The target is the J domain of the co-chaperone HscB homolog from Burkholderia mallei: SHFDLFHLPARFALDEPTLDAAYRAVQSQVHPDRFAAAGDAQKRIAMQWATRANEAYQTLRDPLKRATYLLHL

The starting binder is a 123-residue nanobody: EVQLVESGGGLVQAGGSLRLFCAASGFTFDDYVTAWLRQAPGKRREWVATISSRGRTQYADSVKDRFTISRDNAKNTVSLQMNSLKPEDTAIYFCARLDRYEDYGRRKYNQYWGQGTQVTVSS

Co-folded model of the target and the binder:
């Protein structure tokens, strides 16, 4: 789940600074500079994780989207 | 396009009750959630309660067991029954709605907000 990606419990109440820090940590691991010398497969995997992280972050940052996500789990 | 209009706000003494209404009009989708949020002076907007188009509910811990969110499909309204009100519940209350739809096979969302209704709880 989106919560699992950020190591957060699956509930509506969350600490926004903790979410922001978790998002920053994931993005630092997949930043293009870290893969400049990597092969194409490694770059594709990093891009997939970056996309997943952004999608999860945008969902959980918005209280209404977060509520929608939780109600349909 | 959905329009949301809140009503039912007012001044009430601590321990009292109010019922807020959120009337929706215009084009709607079948897959949606409606939420109540509130904003007290000098604070960020906070989530209060959510109800889905299928009737599932969630509440913020601060209002659980005091507030009840419900919907009336015939009147296209969502209401928030607020009991045992406290001065801390003083805020502008907004209803918001998030409609889910598909556009070219992609999941999309429309988000709508009402103008808000003032609730003031005196001690």
């Amino acid at each position: 789940s989106h919560f699992d990606l950020f190591h957060l419990p699956a509930r509506f109440a969350l600490d926004e600074p903790t979410l922001d820090a978790a998002y920053r940590a994931v993005q630092s691991q997949v930043h293009p500079d870290r893969f400049a010398a990597a092969g194409d497969a490694q770059k594709r995997i990093a891009m997939q994780w970056a996309t997943r992280a952004n999608e999860a972050y945008q969902t959980l940052r918005d209280p209404l989207k977060r509520a929608t996500y939780l109600l349909h789990l | 396009e959905v329009q949301l209009v809140e009503s039912g706000g007012g001044l009430v003494q601590a321990g009292g009750s109010l019922r807020l209404f959120c009337a929706a009009s215009g084009f709607t989708f079948d897959d949606y959630v409606t939420a109540w949020l509130r904003q007290a002076p000098g604070k960020r907007r906070e989530w209060v309660a959510t109800i889905s188009s299928r009737g599932r509910t969630q509440y913020a811990d601060s209002v659980k067991d005091r507030f009840t969110i419900s919907r009336d499909n015939a009147k296209n309204t969502v209401s928030l029954q607020m009991n045992s009100l406290k001065p801390e519940d003083t805020a502008i209350y907004f209803c918001a709605r998030l409609d889910r739809y598909e556009d070219y096979g992609r999941r999309k969302y429309n988000q709508y907000w009402g103008q808000g209704t003032q609730v003031t709880v005196s001690s």

The site of interest is mostly helical. It combines nonpolar target residues (F12, L64, A67, L70, L71) with polar and charged ones (E55, T59, D62, K65, T68, H72). All structures and outcomes here are computed predictions, and none comes from an experiment. Numbering is sequential along each chain and follows no antibody scheme. Each step makes substitutions in the best binder so far, called the incumbent.

## Step 1: V33S and A96Y

V33S makes a CDR1 position polar, and A96Y adds a large ring in CDR3. The starting design has no reliable pose, so its contacts are unknown. Put simply, the pair is predicted to make the binder stick less tightly. The variant cannot be placed reliably either, which leaves the cause open.

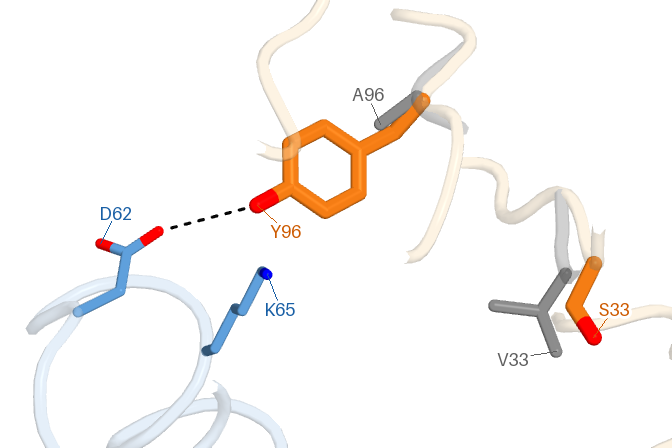
A96Y and V33S near target D62 and K65, with the old binder laid onto the new pose; old side chains are gray, new ones orange and target residues blue. Here and below, any dashes link polar atoms that lie close in one sampled model; the description keeps to bonds found in a majority of the models.

## Step 2: V33A and S52T

V33A shortens the same valine, while S52T adds a methyl group in CDR2. In comparison to the incumbent, this binder shows a loss of predicted affinity. No dependable pose emerges to explain why.

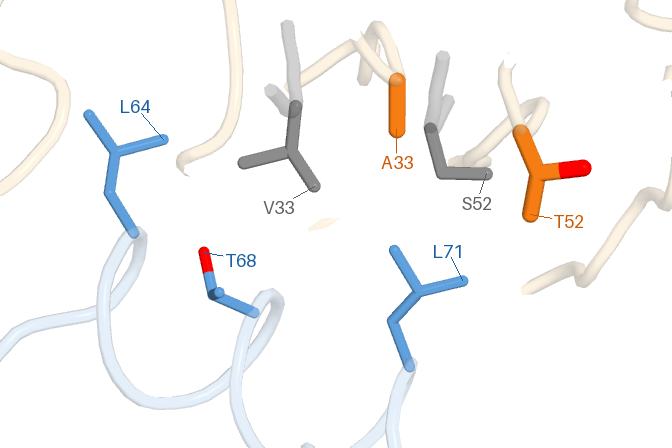
V33A and S52T with target L64, T68 and L71.

## Step 3: S52T

Now S52T comes alone, keeping the hydroxyl while branching the side chain. It probably impairs binding, according to the prediction. The pose stays uncertain, but in this background the penalty belongs to the threonine itself.

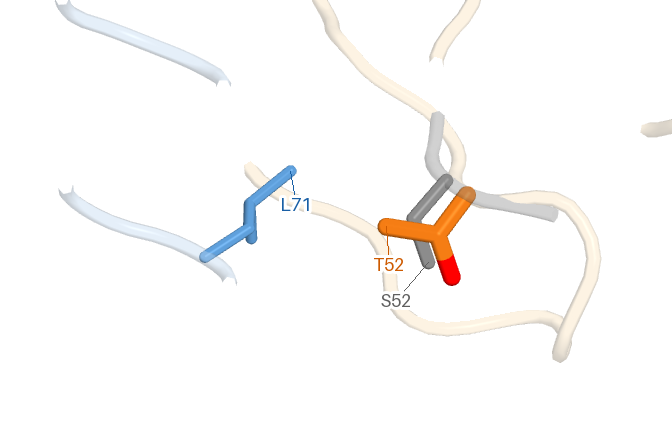
S52T beside target L71.

## Step 4: V33N and Q111M

V33N puts an amide in CDR1, and Q111M replaces one in CDR3 with a nonpolar chain. The variant is predicted to bind less avidly than the incumbent. Its contacts are unresolved, and either substitution could be responsible.

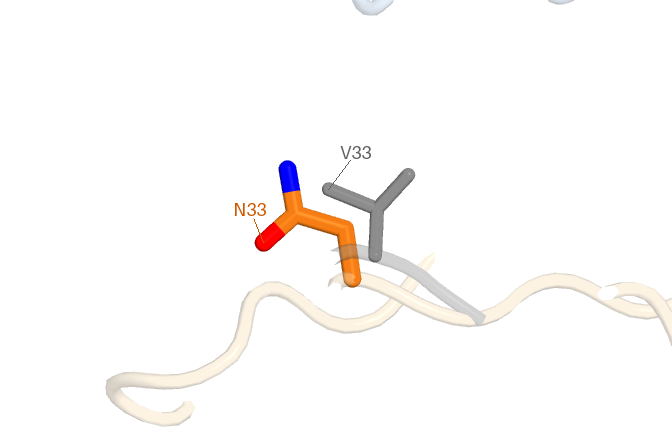
V33N, with the old binder laid onto the new pose and no target residue near enough to draw.

## Step 5: A35L and Q58F

A35L in CDR1 and Q58F in CDR2 both add hydrophobic bulk. This variant would be expected to bind more weakly than the incumbent. Nonpolar bulk generally helps only where it fits, and no convincing fit appears here.

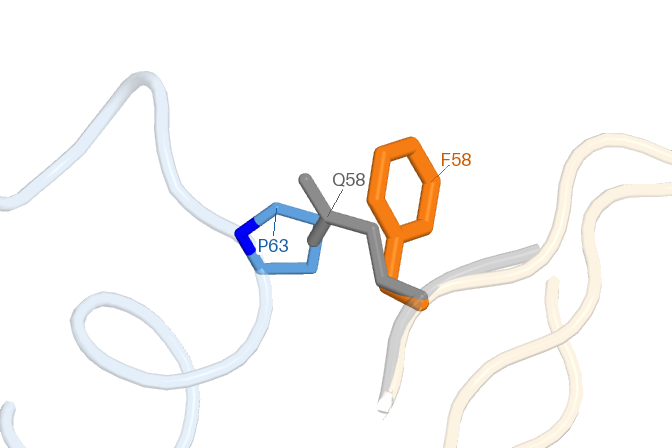
Q58F near target P63, with the old binder laid onto the new pose.

## Step 6: L98V

L98V trims a CDR3 leucine, whose partners are unknown, by one carbon. The predicted call is that it does essentially nothing to binding. V98 does rest against target L64 in the model, but the starting design remains the incumbent.

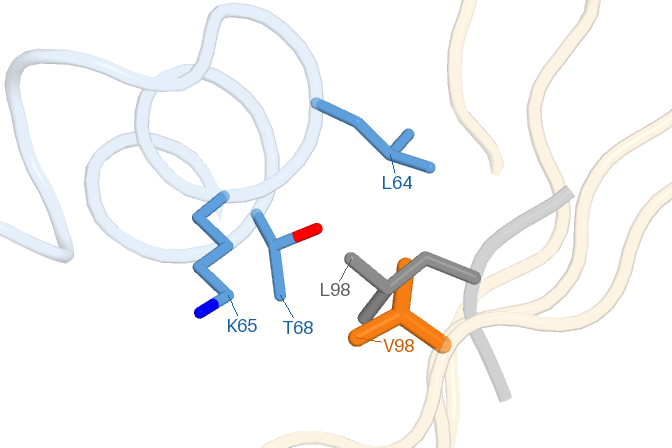
L98V with target L64, K65 and T68.

## Step 7: S52F and Q111K

S52F swaps a small CDR2 residue for an aromatic one, and Q111K adds positive charge to CDR3. Put simply, the modelled binder sticks less tightly. Without a trustworthy pose, no structural reason can be given.

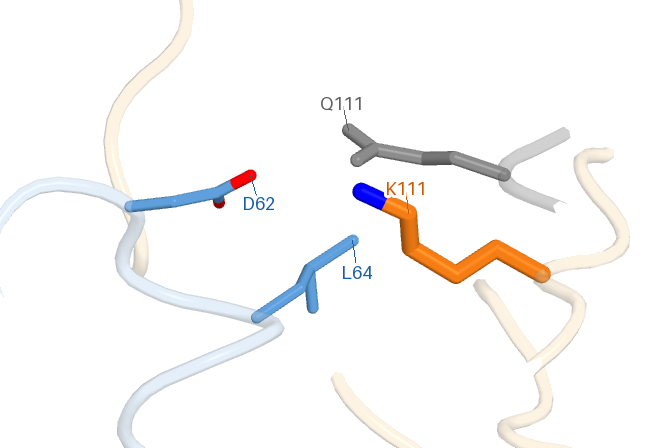
Q111K with target D62 and L64.

## Step 8: V33R and R56Y

V33R brings an arginine into CDR1, while R56Y exchanges one in CDR2 for tyrosine. Against the incumbent, computed affinity falls, and the binder's placement is still unclear. Every replacement of V33 so far has lost ground, though always alongside another substitution.

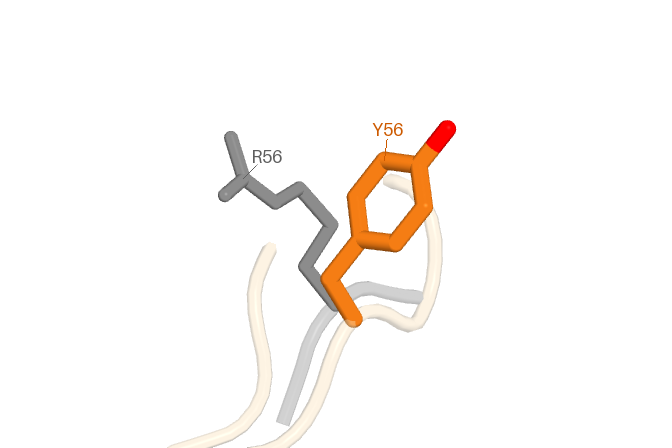
R56Y, with the old binder laid onto the new pose and no target residue within drawing range.

## Step 9: Q58W and A96Y

Q58W and A96Y install large aromatic side chains in CDR2 and CDR3. Together, as modelled, they probably impair binding. The rings may be hard to accommodate, but there are no reliable contacts to check that against.

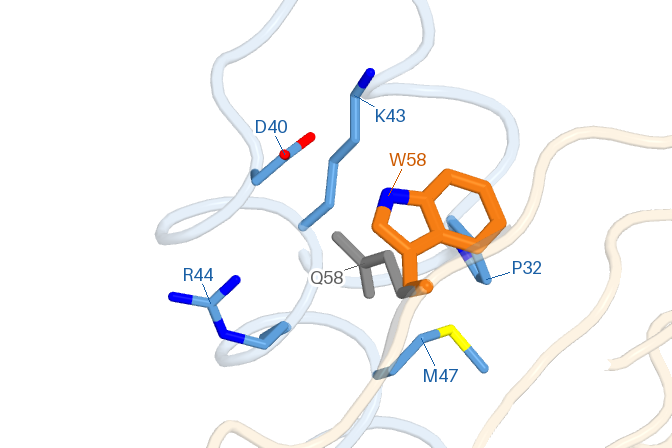
Q58W near target P32, D40, K43, R44 and M47, with the old binder laid onto the new pose.

## Step 10: Q58L and N110R

Two amides with unknown contacts are replaced: Q58L gives CDR2 a medium-sized nonpolar side chain, and N110R gives CDR3 a positive one. The variant is predicted to bind more avidly, and it becomes the incumbent.

The binder now has a defined pose, with L58 against target L70 and L71. Leucine suits such neighbours because it can be buried without stranding a polar group. R110 makes no lasting target contact, so L58 offers the more visible explanation, although this step cannot separate the two.

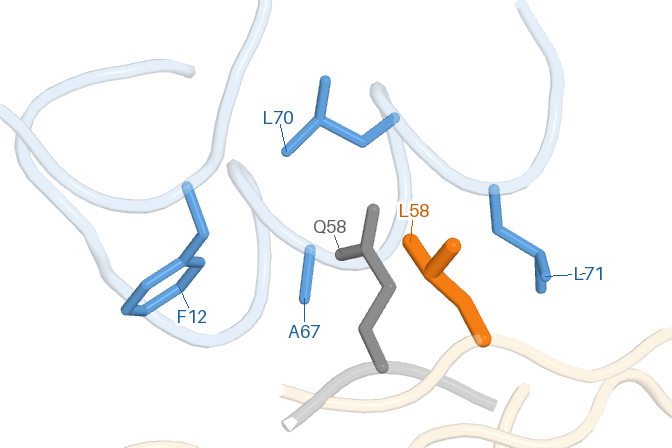
Q58L with target F12, A67, L70 and L71.

## Step 11: S52K and R56V

S52K and R56V both alter CDR2. In the incumbent, S52 grazes target L71, while R56 lies against that leucine and hydrogen-bonds to its backbone. The variant would be expected to bind more weakly. The pose becomes uncertain, plausibly because valine cannot supply the side-chain hydrogen bond or because lysine crowds the site.

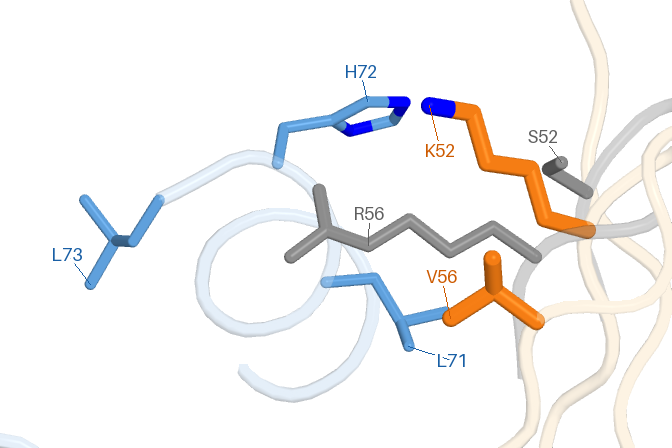
R56V and S52K with target L71, H72 and L73.

## Step 12: L98V

L98V returns, now in a binder whose L98 touches target L64, K65 and T68. The predicted call is enhanced binding, and the substitution is carried forward.

V98 keeps only the contact with target L64, but other binder residues gain partners: D31 hydrogen-bonds to target H72, T50 meets target L71, and R100 meets target T68. The shorter side chain may let the surrounding loops settle closer. The same substitution is neutral in step 6, so its value appears to depend on the background.

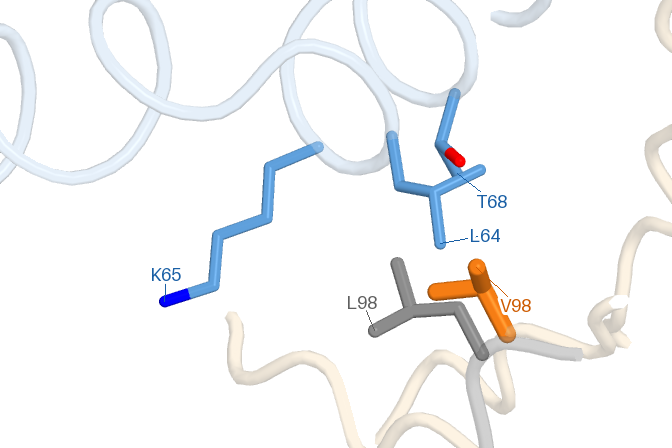
L98V among target L64, K65 and T68.

## Step 13: S53T and Q111R

S53T changes a CDR2 serine with no persistent target contact. Q111R replaces a glutamine that hydrogen-bonds to target D62 and leans on target L64. Put simply, the pair is predicted to loosen the binder's grip.

T53 remains unengaged. R111 forms a salt bridge with target D62 and still touches target L64, but it also approaches the positive target K65. That repulsion may outweigh the salt bridge, though a cost from T53 cannot be excluded.

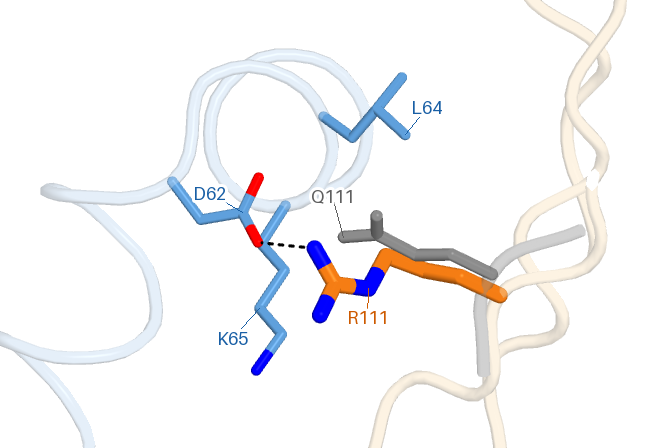
Q111R with target D62, L64 and K65.

## Step 14: I51T and R107G

I51T in CDR2 and R107G in CDR3 replace residues that only brush target L71 and E55, respectively. In comparison to the incumbent, this binder shows a large loss of predicted affinity.

T51 still brushes target L71, and G107 has no stable partner. Elsewhere, binder D31 and R100 lose hydrogen bonds to target H72, and R100 leaves target T68. One or both original residues may support loop shape, which a smaller polar threonine or a flexible glycine could disturb.

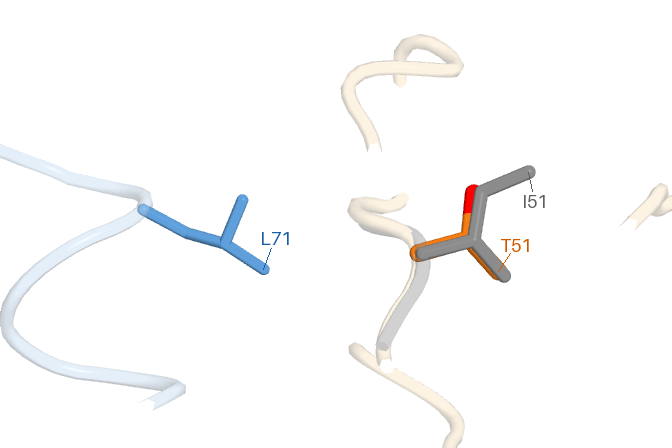
I51T beside target L71.

## Step 15: L58A

L58A cuts the leucine that rests on target L70 and L71 back to a methyl group. Judging by the prediction, it probably impairs binding severely. A58 no longer holds any target contact, and binder Y109 loses touch with target T59. This single substitution suggests that position 58 needs enough nonpolar reach to meet the target's leucines.

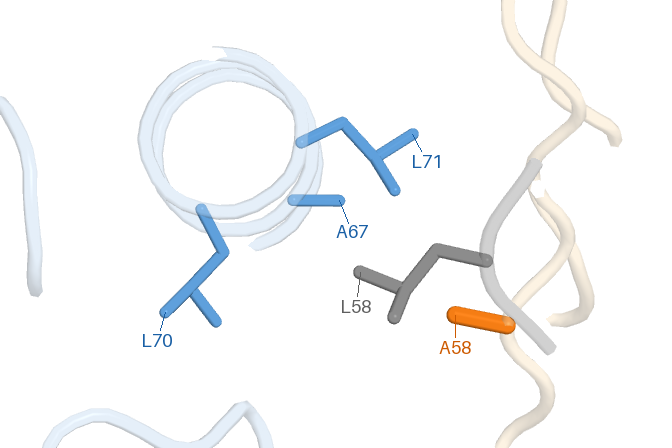
L58A with target A67, L70 and L71.

## Step 16: R56E and L58Y

R56E reverses the charge of the residue bonded to the backbone of target L71. L58Y puts a phenol ring where leucine meets target L70 and L71. The variant is predicted to bind far less avidly than the incumbent, and it has no credible pose. Glutamate cannot donate arginine's hydrogen bond, and tyrosine may fit poorly; either could account for the loss.

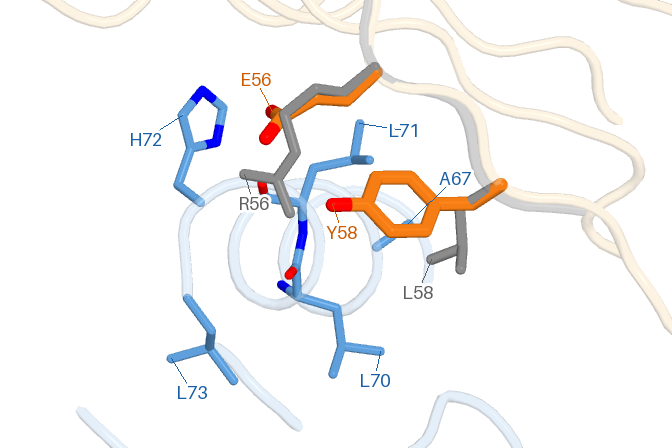
L58Y and R56E near target A67 and L70 to L73, with the variant laid onto the earlier design's pose.

## Step 17: S52T and Q111K

S52T enlarges the serine that grazes target L71, and Q111K replaces the glutamine touching target D62 and L64. This variant would be expected to bind more tightly, and it becomes the incumbent.

T52 now sits against target L71, presumably helped by its extra methyl. K111 forms a salt bridge with target D62 and keeps the contact with target L64, without the close approach to target K65 seen for arginine. Either substitution may contribute. Both appear in earlier losing variants, S52T even alone, so any benefit may require the interface established since then.

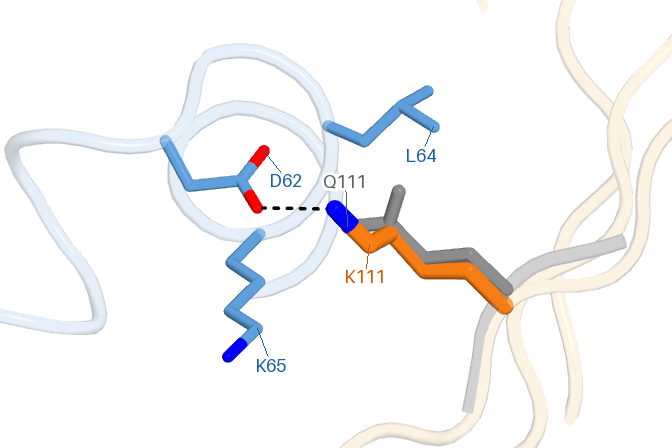
Q111K among target D62, L64 and K65.

## Step 18: Y109R

Y109R replaces a CDR3 tyrosine that lies across target T59, K65 and T68. The predicted call is sharply reduced binding. The pose is no longer reliable, perhaps because a broad packing surface is lost and a positive charge arrives near target K65.

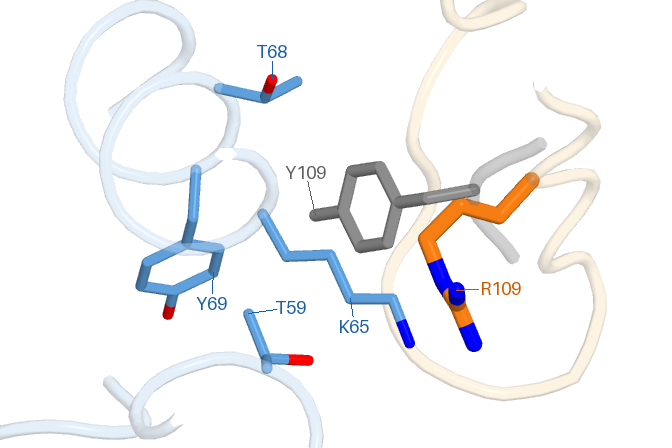
Y109R with target T59, K65, T68 and Y69.

## Step 19: R56I and L58W

R56I replaces the arginine that bonds to the backbone of target L71. L58W enlarges a leucine now touching target A67, L70 and L71. Put simply, the binder is predicted to stick far less tightly. It cannot be placed with confidence; a missing hydrogen bond, an oversized ring or both may be the cause.

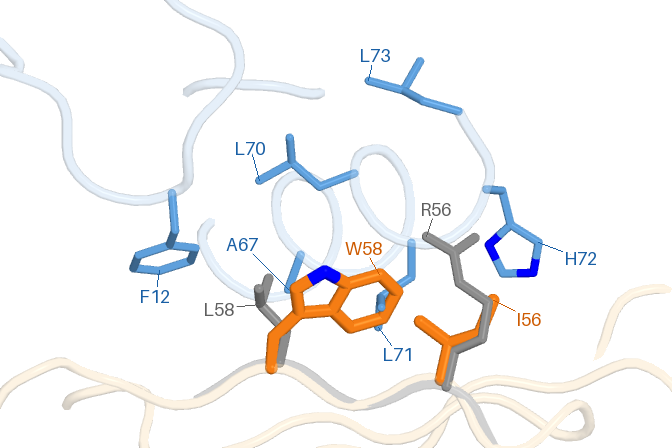
L58W and R56I near target F12, A67 and L70 to L73, with the variant laid onto the earlier design's pose.

## The final design and what the target wants

The best design comes from step 17 and carries S52T, Q58L, L98V, N110R and Q111K. It is predicted to bind far better than the start, with moderate confidence in the modelled interface.

Its sequence is: EVQLVESGGGLVQAGGSLRLFCAASGFTFDDYVTAWLRQAPGKRREWVATITSRGRTLYADSVKDRFTISRDNAKNTVSLQMNSLKPEDTAIYFCARVDRYEDYGRRKYRKYWGQGTQVTVSS

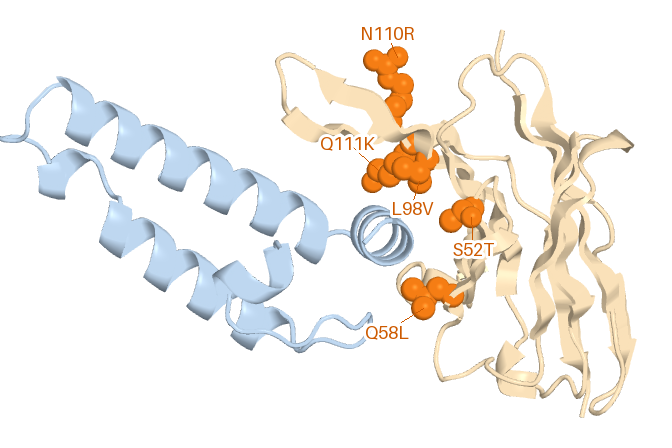
The whole final complex, with the target pale blue, the binder pale orange and side chains that differ from the start as orange spheres.

The predictions favor nonpolar coverage of two neighbouring target patches. Target L64 is surrounded by binder L37, A96, V98, K111 and W113, with valine preferred to leucine at 98 once the pose is established. Target L71 is covered by binder T50, T52, R56 and L58. L58 also reaches target A67 and L70, while framework W47 meets target F12 and A67. Position 58 appears to need a medium aliphatic side chain: alanine falls short, and every aromatic variant loses, though each carries a second substitution.

Around these patches, the predictions favor arginine at binder position 56 for its hydrogen bond to the target backbone, lysine at 111 opposite target D62, and tyrosine at 109 across target T59, K65 and T68. Binder V33 and R100 add cover over target T68. The predictions argue against positive charge close to target K65, and against treating binder I51 and R107 as dispensable just because they make so little contact.